# Editing an antibody against a RelE/ParE family toxin from Nisaea

Target, a type II toxin-antitoxin system RelE/ParE family toxin from Nisaea, possibly a single domain of it (residues unprefixed): MSEIQYTTTALKQMRKLAPEIRERLRSKISEYAETGKGDVKAMQGEPVFRLRVGDYRVVFSDSPAGISILRAGHRRDIYR

Starting antibody Fv (heavy chain H:, light chain L:, each numbered sequentially): VH: QVQLVQSGAELKKPGASVKLSCKASGYDFTIYRMSWVKQATGQGLEWIGEINPQIGYAYYNEKFKGRATLTADKSTSTAYMELRSLRSEDSAVYFCARVNSGRALDIWGTGTTVTVSS VL: DIQMTQSPSSLSASVGDRVTITCKASDHIYNRLAWYQQKPGQAPRLLISGASTLHTGVPSRFSGSGTGKDYTLTISSLQPEDFATYYCQQVVSNTWTFGGGTKVEIK

Here is the predicted structure of the unmutated complex.
Amino acid sequence: MSEIQYTTTALKQMRKLAPEIRERLRSKISEYAETGKGDVKAMQGEPVFRLRVGDYRVVFSDSPAGISILRAGHRRDIYR
Amino acid sequence: QVQLVQSGAELKKPGASVKLSCKASGYDFTIYRMSWVKQATGQGLEWIGEINPQIGYAYYNEKFKGRATLTADKSTSTAYMELRSLRSEDSAVYFCARVNSGRALDIWGTGTTVTVSS
Amino acid sequence: DIQMTQSPSSLSASVGDRVTITCKASDHIYNRLAWYQQKPGQAPRLLISGASTLHTGVPSRFSGSGTGKDYTLTISSLQPEDFATYYCQQVVSNTWTFGGGTKVEIK
């Protein structure tokens, strides 16, 4: 299981989500960290990835140093 | 029961390439990252990089970037390391090793000896 | 890169001795450190992860400690089968690095 750290930005974004959505994202993030499974694609500027959960996205880094959750939210809002 | 079985010894000339294999059995290959580690004769251990077999993405020690390529074949549970433009200082034993959840190398392959000589 | 300076590079000790091996990191590594044992002709074997967590099947005479940049592997009562080379490894950065190794010889 890889360690998961959330940036201040990601924490704020997670707190704005409905509780049910926040729990779904947290659960999928944990599943990815433990098993590597999830709807994950590389984004431009490796080592940055996005995990898709329905209409929501989690943008994260994943490297030998660990997993850092960078952004989370609805697909319309997350790619500023 | 958990095993990493590595390919046999390689004798190469300078300038050649080598591709080493590491076949995993006894566990789910896709959920553990795989590191590669170099040990030259009489020397210590040097981390080459790691691959995440689920997503196919690899990270490299800068010293090996540009010459080493890590890949994984999920269908055969086999990790590969290719090293190009071989030099005499590439002569070493090369290990694959599984990265566990605590970020340590808990299962090691048997090692493959690569000898580079003219 | 985080450099790991391991000391001593070699030592000789008698069966029953307490052996202490140290690793100093060039930057803080937050207990993200592993210890390995390697006998001649063999692959390394994991002893300790997370600086102090004993790996399954490793004898309790092995222990790890430390914080910040300074970490220690201790063998409380050296046994004949502990003749080996020991390596530390930081696992905190994007390039994992090993210490130079400590060869333990039995008198």
């Amino acid at each position: 299981m890889s360690e998961i750290q959330y940036t201040t930005t990601a924490l704020k974004q997670m707190r704005k989500l409905a509780p049910e959505i926040r729990e779904r994202l947290r659960s999928k993030i944990s599943e990815y960290a433990e098993t590597g499974k999830g709807d994950v694609k590389a984004m431009q500027g490796e080592p940055v990835f996005r995990l898709r959960v329905g209409d929501y996205r989690v943008v994260f880094s994943d490297s030998p140093a660990g997993i850092s959750i960078l952004r989370a939210g609805h697909r319309r809002d997350i790619y500023r | 029961q958990v095993q990493l079985v590595q390919s046999g010894a390689e004798l190469k000339k300078p300038g050649a390439s080598v591709k080493l294999s590491c076949k995993a059995s006894g566990y789910d290959f896709t959920i553990y990252r795989m590191s590669w580690v170099k040990q030259a004769t009489g020397q210590g251990l040097e981390w080459i990089g790691e691959i995440n077999p689920q997503i196919g993405y690899a990270y490299y020690n800068e010293k090996f970037k540009g010459r080493a390529t890590l890949t994984a074949d999920k269908s055969t549970s086999t990790a590969y390391m290719e090293l190009r433009s071989l030099r005499s200082e590439d002569s070493a034993v090369y290990f694959c090793a599984r990265v566990n959840s605590g970020r340590a190398l808990d299962i090691w392959g048997t090692g493959t000896t690569v000898t580079v000589s003219s | 890169d985080i450099q790991m300076t391991q000391s001593p590079s070699s030592l000789s000790a008698s069966v029953g001795d307490r052996v202490t091996i140290t690793c100093k990191a060039s930057d803080h590594i937050y207990n993200r450190l592993a210890w390995y044992q390697q006998k001649p002709g063999q692959a390394p074997r994991l002893l300790i992860s997370g600086a102090s967590t004993l790996h399954t099947g490793v004898p309790s005479r092995f222990s790890g400690s430390g914080t910040g940049k300074d970490y220690t592997l201790t063998i409380s009562s050296l046994q004949p089968e502990d003749f080996a080379t020991y390596y530390c490894q930081q696992v905190v950065s994007n390039t994992w690095t090993f210490g130079g190794g400590t060869k333990v010889e039995i008198k």

All structures and binding effects here are computed, not observed in experiments.

## 1. H:I31S, H:Q54Y and H:G102R

If these edits are made, is the result a stronger or weaker binder?

Prediction: Stronger.

In CDR-H2, H:Q54 rests against the target loop at G36 and K37, and the broader tyrosine extends that contact to G38. H:S31 in CDR-H1 touches T35, as the isoleucine does, while position 102 in CDR-H3 has no steady contact as glycine or arginine. Elsewhere, H:D28 gains a salt bridge to K37 and H:N52 a hydrogen bond to Y32. Fuller coverage of the loop may help, though no edit can be credited alone. This variant becomes the parent.

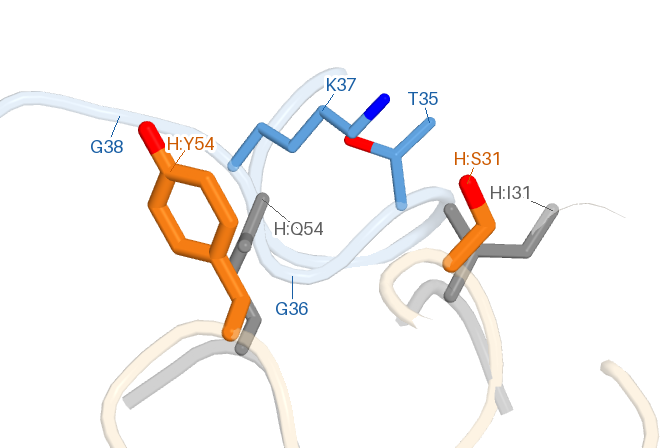
H:Q54Y and H:I31S beside target T35 to G38, with old side chains gray, new ones orange and target residues blue. Throughout, dashed lines are the polar contacts of just the one model drawn; the description keeps to bonds found in a majority of the models.

## 2. H:I55N and H:N100Y

Do these edits increase binding, decrease it or leave it unchanged?

Prediction: They increase it.

H:I55 in CDR-H2 sits against hydrophobic V40 and F49, whereas asparagine only grazes Y32, G36 and V40. Position 100 in CDR-H3 makes no lasting contact either way. H:S31 trades T35 for a hydrogen bond to K37, H:N52 moves from Y32 to the G36 backbone, and H:E50 loosens against P64. The new polar bonds may outweigh the lost packing. Both edits carry forward.

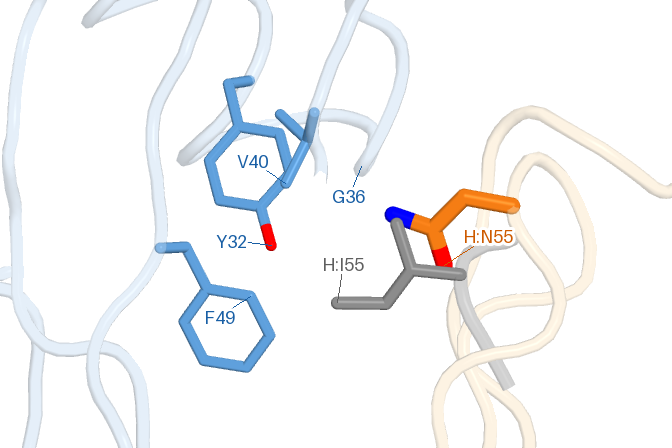
H:I55N with target Y32, G36, V40 and F49.

## 3. H:D28Q, H:S31L and H:Y57E

Would this variant bind less well than the parent?

Prediction: Yes, far less well.

In the parent, H:D28 and H:S31 hold K37 through a salt bridge and a hydrogen bond. H:Y57 in CDR-H2 lies against K41, A42 and F49 and bonds to the A42 backbone. Glutamine lacks the charge, leucine the hydroxyl and glutamate the ring. The variant has no reliable placement, so these losses are only plausible causes. The parent stays.

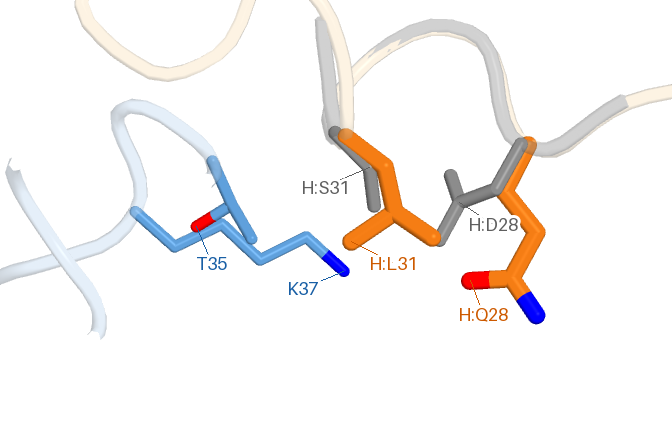
H:S31L and H:D28Q near target T35 and K37, with the variant overlaid on the parent's pose.

## 4. H:E50I and H:Y54E

With only these differences from the parent, does binding stay the same?

Prediction: No, it falls sharply.

H:E50 in CDR-H2 only brushes P64, while H:Y54 covers K37 and G38. Glutamate might seem a natural partner for lysine, but it gives up the ring's flat surface. The model cannot place this variant with confidence, and either edit could be responsible. Neither is kept.

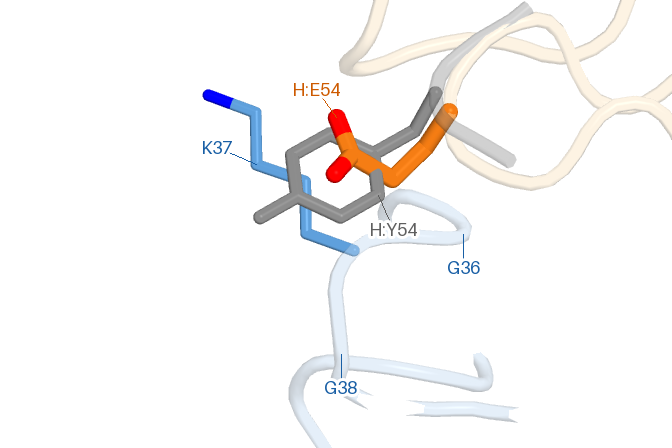
H:Y54E near target G36, K37 and G38, with the variant overlaid on the parent's pose.

## 5. L:N31G

Is this edit bad news for binding?

Prediction: No, it's good news.

Neither residue at this CDR-L1 position touches the target steadily. The differences appear in CDR-H3: H:S101 gains a hydrogen bond to E34 and H:R102 a salt bridge to E3, while H:R103 loses its bond to the P64 backbone. Glycine's flexibility may let neighbouring loops settle differently, but the contacts do not show how. This is the new parent.

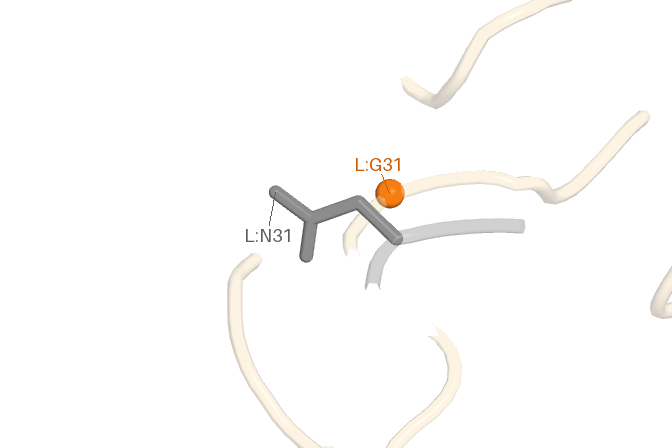
L:N31G, with no target residue near enough to draw.

## 6. H:N52S, H:Y57V and L:W96E

Should we expect these edits to leave binding intact, or change it?

Prediction: Change it, much for the worse.

H:N52 in CDR-H2 bonds to the G36 backbone, H:Y57 covers V40 to A42 and F49, and L:W96 in CDR-L3 rests on P64. None of the smaller replacements holds a steady contact, and the antibody adopts a different pose. Stripping several separate anchors at once probably leaves too little to fix the orientation. The parent stands.

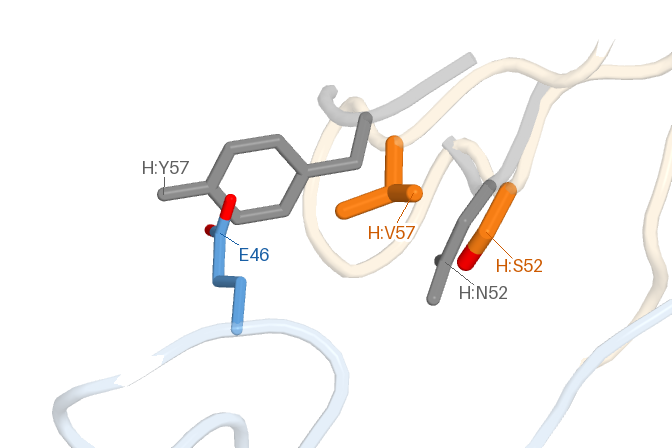
H:Y57V and H:N52S with target E46, the parent overlaid on the new pose.

## 7. H:S101G, H:A104S and L:N94D

Do these edits make a stronger or weaker binder?

Prediction: Stronger.

In CDR-L3, L:D94 keeps the asparagine's hydrogen bond to S63 but loses the one to the A65 backbone. In CDR-H3, glycine at 101 gives up the bond to E34, and position 104 remains without steady contact.

The arginines rearrange, however. H:R103 now forms salt bridges with E3 and E34, H:R102 leaves E3 to lie against P64, and H:R33 releases D62. A better match between CDR-H3's positive charges and the acidic surface could explain the gain. All three edits enter the parent.

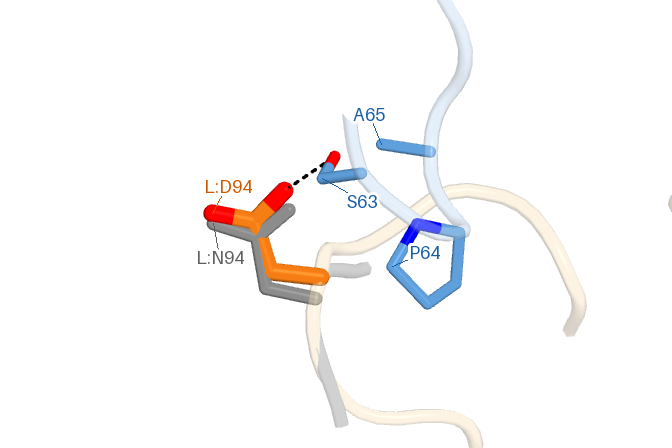
L:N94D beside target S63, P64 and A65.

## 8. H:N52H and L:S93D

Is binding increased, decreased or unchanged by this pair?

Prediction: Greatly decreased.

Histidine still touches G36, but its hydrogen bond shifts from that backbone to T35's. In CDR-L3, L:S93 pairs backbone to backbone with A65, whereas aspartate only skims P64 and A65. H:D28 and H:S31 both lose K37, and H:R33 exchanges the Y32 backbone for D62. The bulkier histidine may displace its neighbours, though the aspartate could matter as much. Both are dropped.

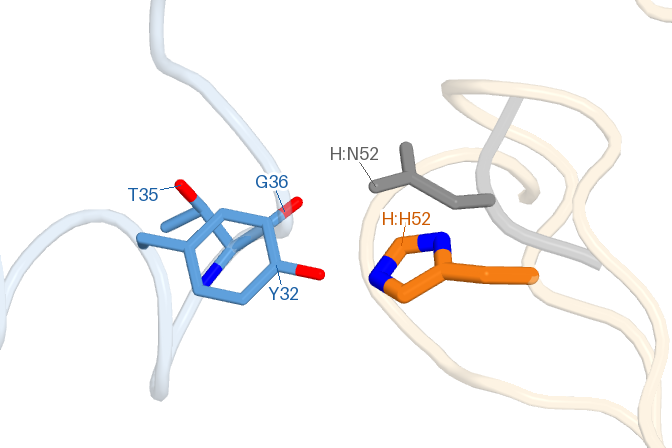
H:N52H with target Y32, T35 and G36.

## 9. H:Y32F and L:D94P

Does this variant bind less well than the parent?

Prediction: Yes, by a wide margin.

H:Y32 in CDR-H1 makes only glancing contact with T35, and phenylalanine removes just its hydroxyl. L:D94 hydrogen-bonds to S63, which proline's side chain cannot do, and proline also restricts the backbone. That makes it the likelier culprit, but the edits are not tested apart and no dependable pose emerges. The parent is retained.

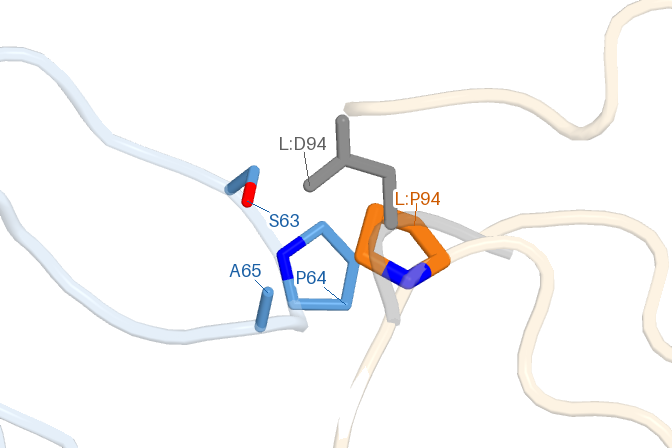
L:D94P near target S63, P64 and A65, with the variant overlaid on the parent's pose.

## 10. H:R33V, H:Y54V and H:Y59W

Does binding hold steady if these are the only changes?

Prediction: No, it drops steeply.

H:R33 in CDR-H1 bonds to the backbone of Y32 and A33, near the end of a target helix. Valine cannot offer those bonds, nor match H:Y54's spread over K37 and G38. Tryptophan adds bulk in CDR-H2, where H:Y59 fits against S63 and P64. Any of these could contribute, and the variant's position is too uncertain to say more. None is adopted.

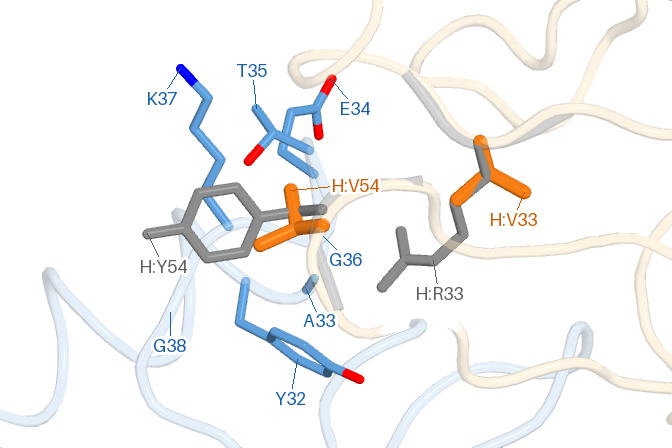
H:R33V and H:Y54V along target Y32 to G38, with the variant overlaid on the parent's pose.

## 11. H:Y57F

Does this edit spell trouble for binding?

Prediction: Yes, binding is weaker.

Phenylalanine keeps a ring against K41 and F49 and touches V40, but the hydrogen bond to the A42 backbone disappears. Farther away, H:R102 shifts from P64 toward A33 and G66, and L:W96 loses its bond to the P64 backbone. Since only a hydroxyl is removed, it seems that this strand rewards a hydrogen bond as well as aromatic packing. Tyrosine stays.

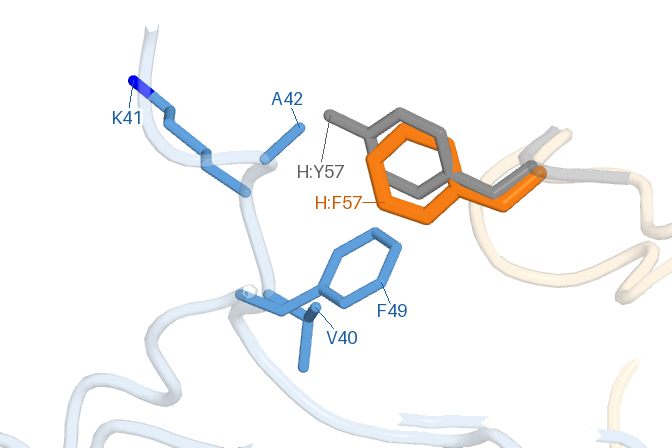
H:Y57F against target V40, K41, A42 and F49.

## 12. H:Y54Q

Will this edit leave binding as it is, or alter it?

Prediction: Alter it, greatly for the worse.

Restoring the original glutamine removes the packing on K37 and G38 and puts no steady contact in its place. H:S31 loses K37 too, and H:R33 leaves the Y32 and A33 backbone for D62. Glutamine reaches this loop in the starting design, but in the present arrangement the tyrosine appears to support the surrounding hydrogen bonds. The parent keeps it.

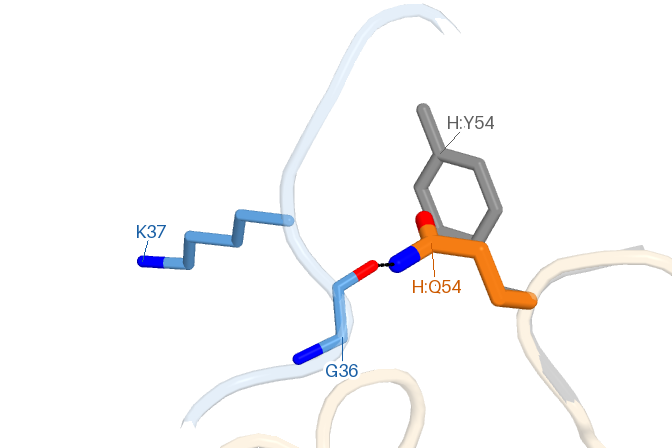
H:Y54Q near target G36 and K37, with the parent overlaid on the new pose.

## 13. H:Y54H, H:G101A and L:Y30N

Would you call this variant a stronger or weaker binder?

Prediction: Much weaker.

Histidine touches G36 and K37 and bonds to the G36 backbone, but no longer covers G38. Alanine at 101, like glycine, hardly meets the target. In CDR-L1, asparagine loses L:Y30's contact with M1. As in variant 12, H:S31 lets go of K37 and H:R33 of the helix backbone. That hints that a smaller ring cannot stand in for H:Y54, though the other edits cloud the comparison. The parent is unchanged.

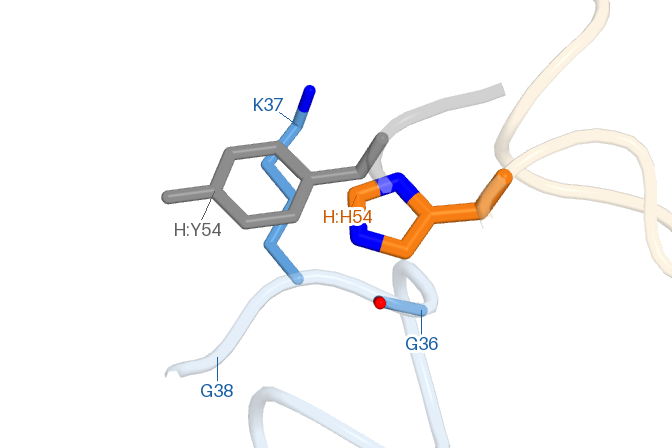
H:Y54H beside target G36, K37 and G38.

## 14. H:S31D, H:R103M and L:V92R

Do these edits raise binding, lower it or make no difference?

Prediction: They lower it substantially.

Methionine cannot replace H:R103's salt bridges to E3 and E34. H:D31, despite its complementary charge, does not keep serine's hold on K37. L:V92 in CDR-L3 grazes A65, and arginine finds no steady partner. The pose shifts, with H:R102, L:R32 and L:W96 losing contacts at P64 and A65. The missing charge at 103 is a reasonable suspect, but it is not isolated. The edits are discarded.

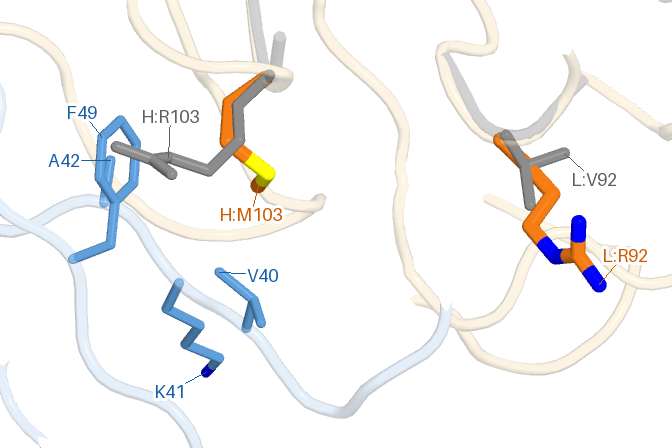
H:R103M and L:V92R with target V40, K41, A42 and F49, the parent overlaid on the new pose.

## 15. H:R102P

Would this variant bind worse than the parent?

Prediction: Yes, far worse.

By now H:R102 forms a salt bridge with D62, bonds to the S63 backbone and lies against P64. Proline has neither the charge nor the hydrogen-bond donors, and it may also distort CDR-H3. No trustworthy pose is found, so those explanations cannot be separated. Arginine remains.

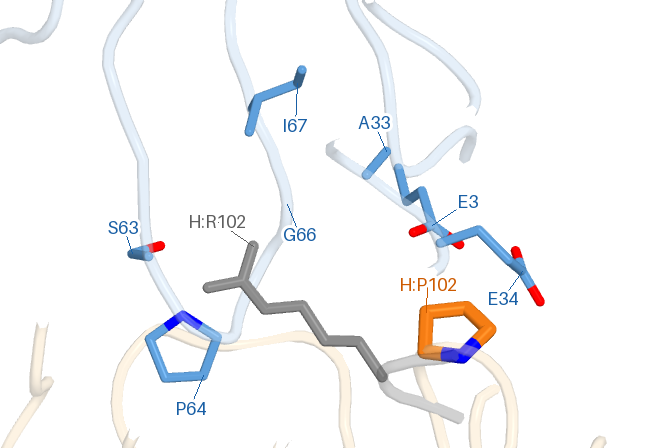
H:R102P among target E3, A33, E34, S63, P64, G66 and I67, with the variant overlaid on the parent's pose.

## 16. H:D28Y, H:R33H and H:R102N

If only these positions change, does binding remain the same?

Prediction: No, it decreases greatly.

The antibody takes a different pose. Position 28 moves from K37 to Q44, position 33 from the Y32 and A33 backbone to P47 and S63, and position 102 from D62, S63 and P64 to Y32 and G36. Each replacement finds partners, but these apparently do not make up for the charged anchors removed. The parent stays.

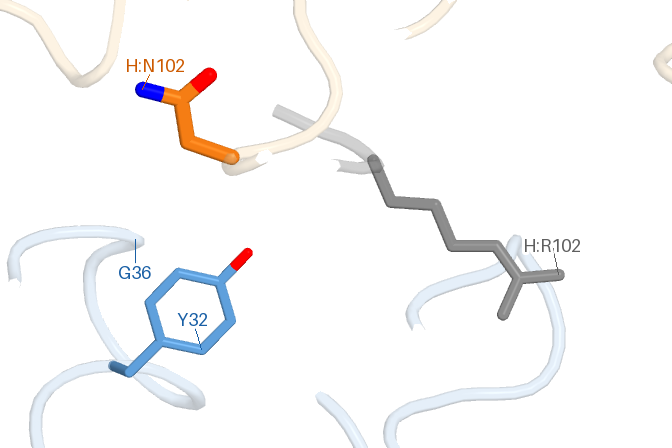
H:R102N with target Y32 and G36, the parent overlaid on the new pose.

## What this target wants

Variant 7 is the best design overall, with a confidently modelled interface and predicted binding far better than the start. It carries H:I31S, H:Q54Y, H:I55N, H:N100Y, H:S101G, H:G102R, H:A104S, L:N31G and L:N94D.

Final sequences: VH: QVQLVQSGAELKKPGASVKLSCKASGYDFTSYRMSWVKQATGQGLEWIGEINPYNGYAYYNEKFKGRATLTADKSTSTAYMELRSLRSEDSAVYFCARVYGRRSLDIWGTGTTVTVSS VL: DIQMTQSPSSLSASVGDRVTITCKASDHIYGRLAWYQQKPGQAPRLLISGASTLHTGVPSRFSGSGTGKDYTLTISSLQPEDFATYYCQQVVSDTWTFGGGTKVEIK

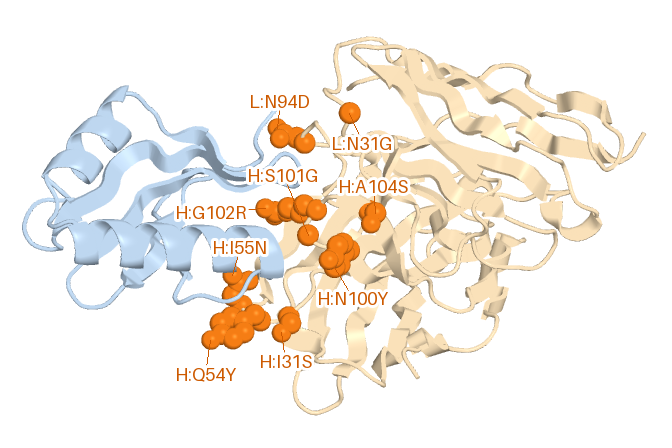
The final complex, with the target pale blue, the antibody pale orange and side chains that differ from the start as orange spheres.

The clearest evidence comes from single edits. The predictions favor tyrosine at H:54 over K37 and G38, tyrosine at H:57 for both packing and a bond to the A42 backbone, and arginine at H:102 against D62, S63 and P64. They also favor glycine at L:31, apparently through an indirect effect.

Other preferences rest on contacts and grouped edits. The modelled interface holds K37 with acidic H:D28 and small, polar H:S31, bonds to exposed backbone through H:R33 and H:N52, and meets E3 and E34 with positive H:R103. Aromatic H:W47, H:Y59 and L:W96 surround P64, and L:Y30 covers M1. L:D94 accepts a hydrogen bond from S63, while L:R32 and L:S93 bond to the A65 backbone.

The predictions argue against shrinking H:Y54, removing the hydroxyl of H:Y57 or putting proline at H:102. Less directly, they discourage neutralizing the charged anchors or disturbing CDR-L3 beside P64 and A65.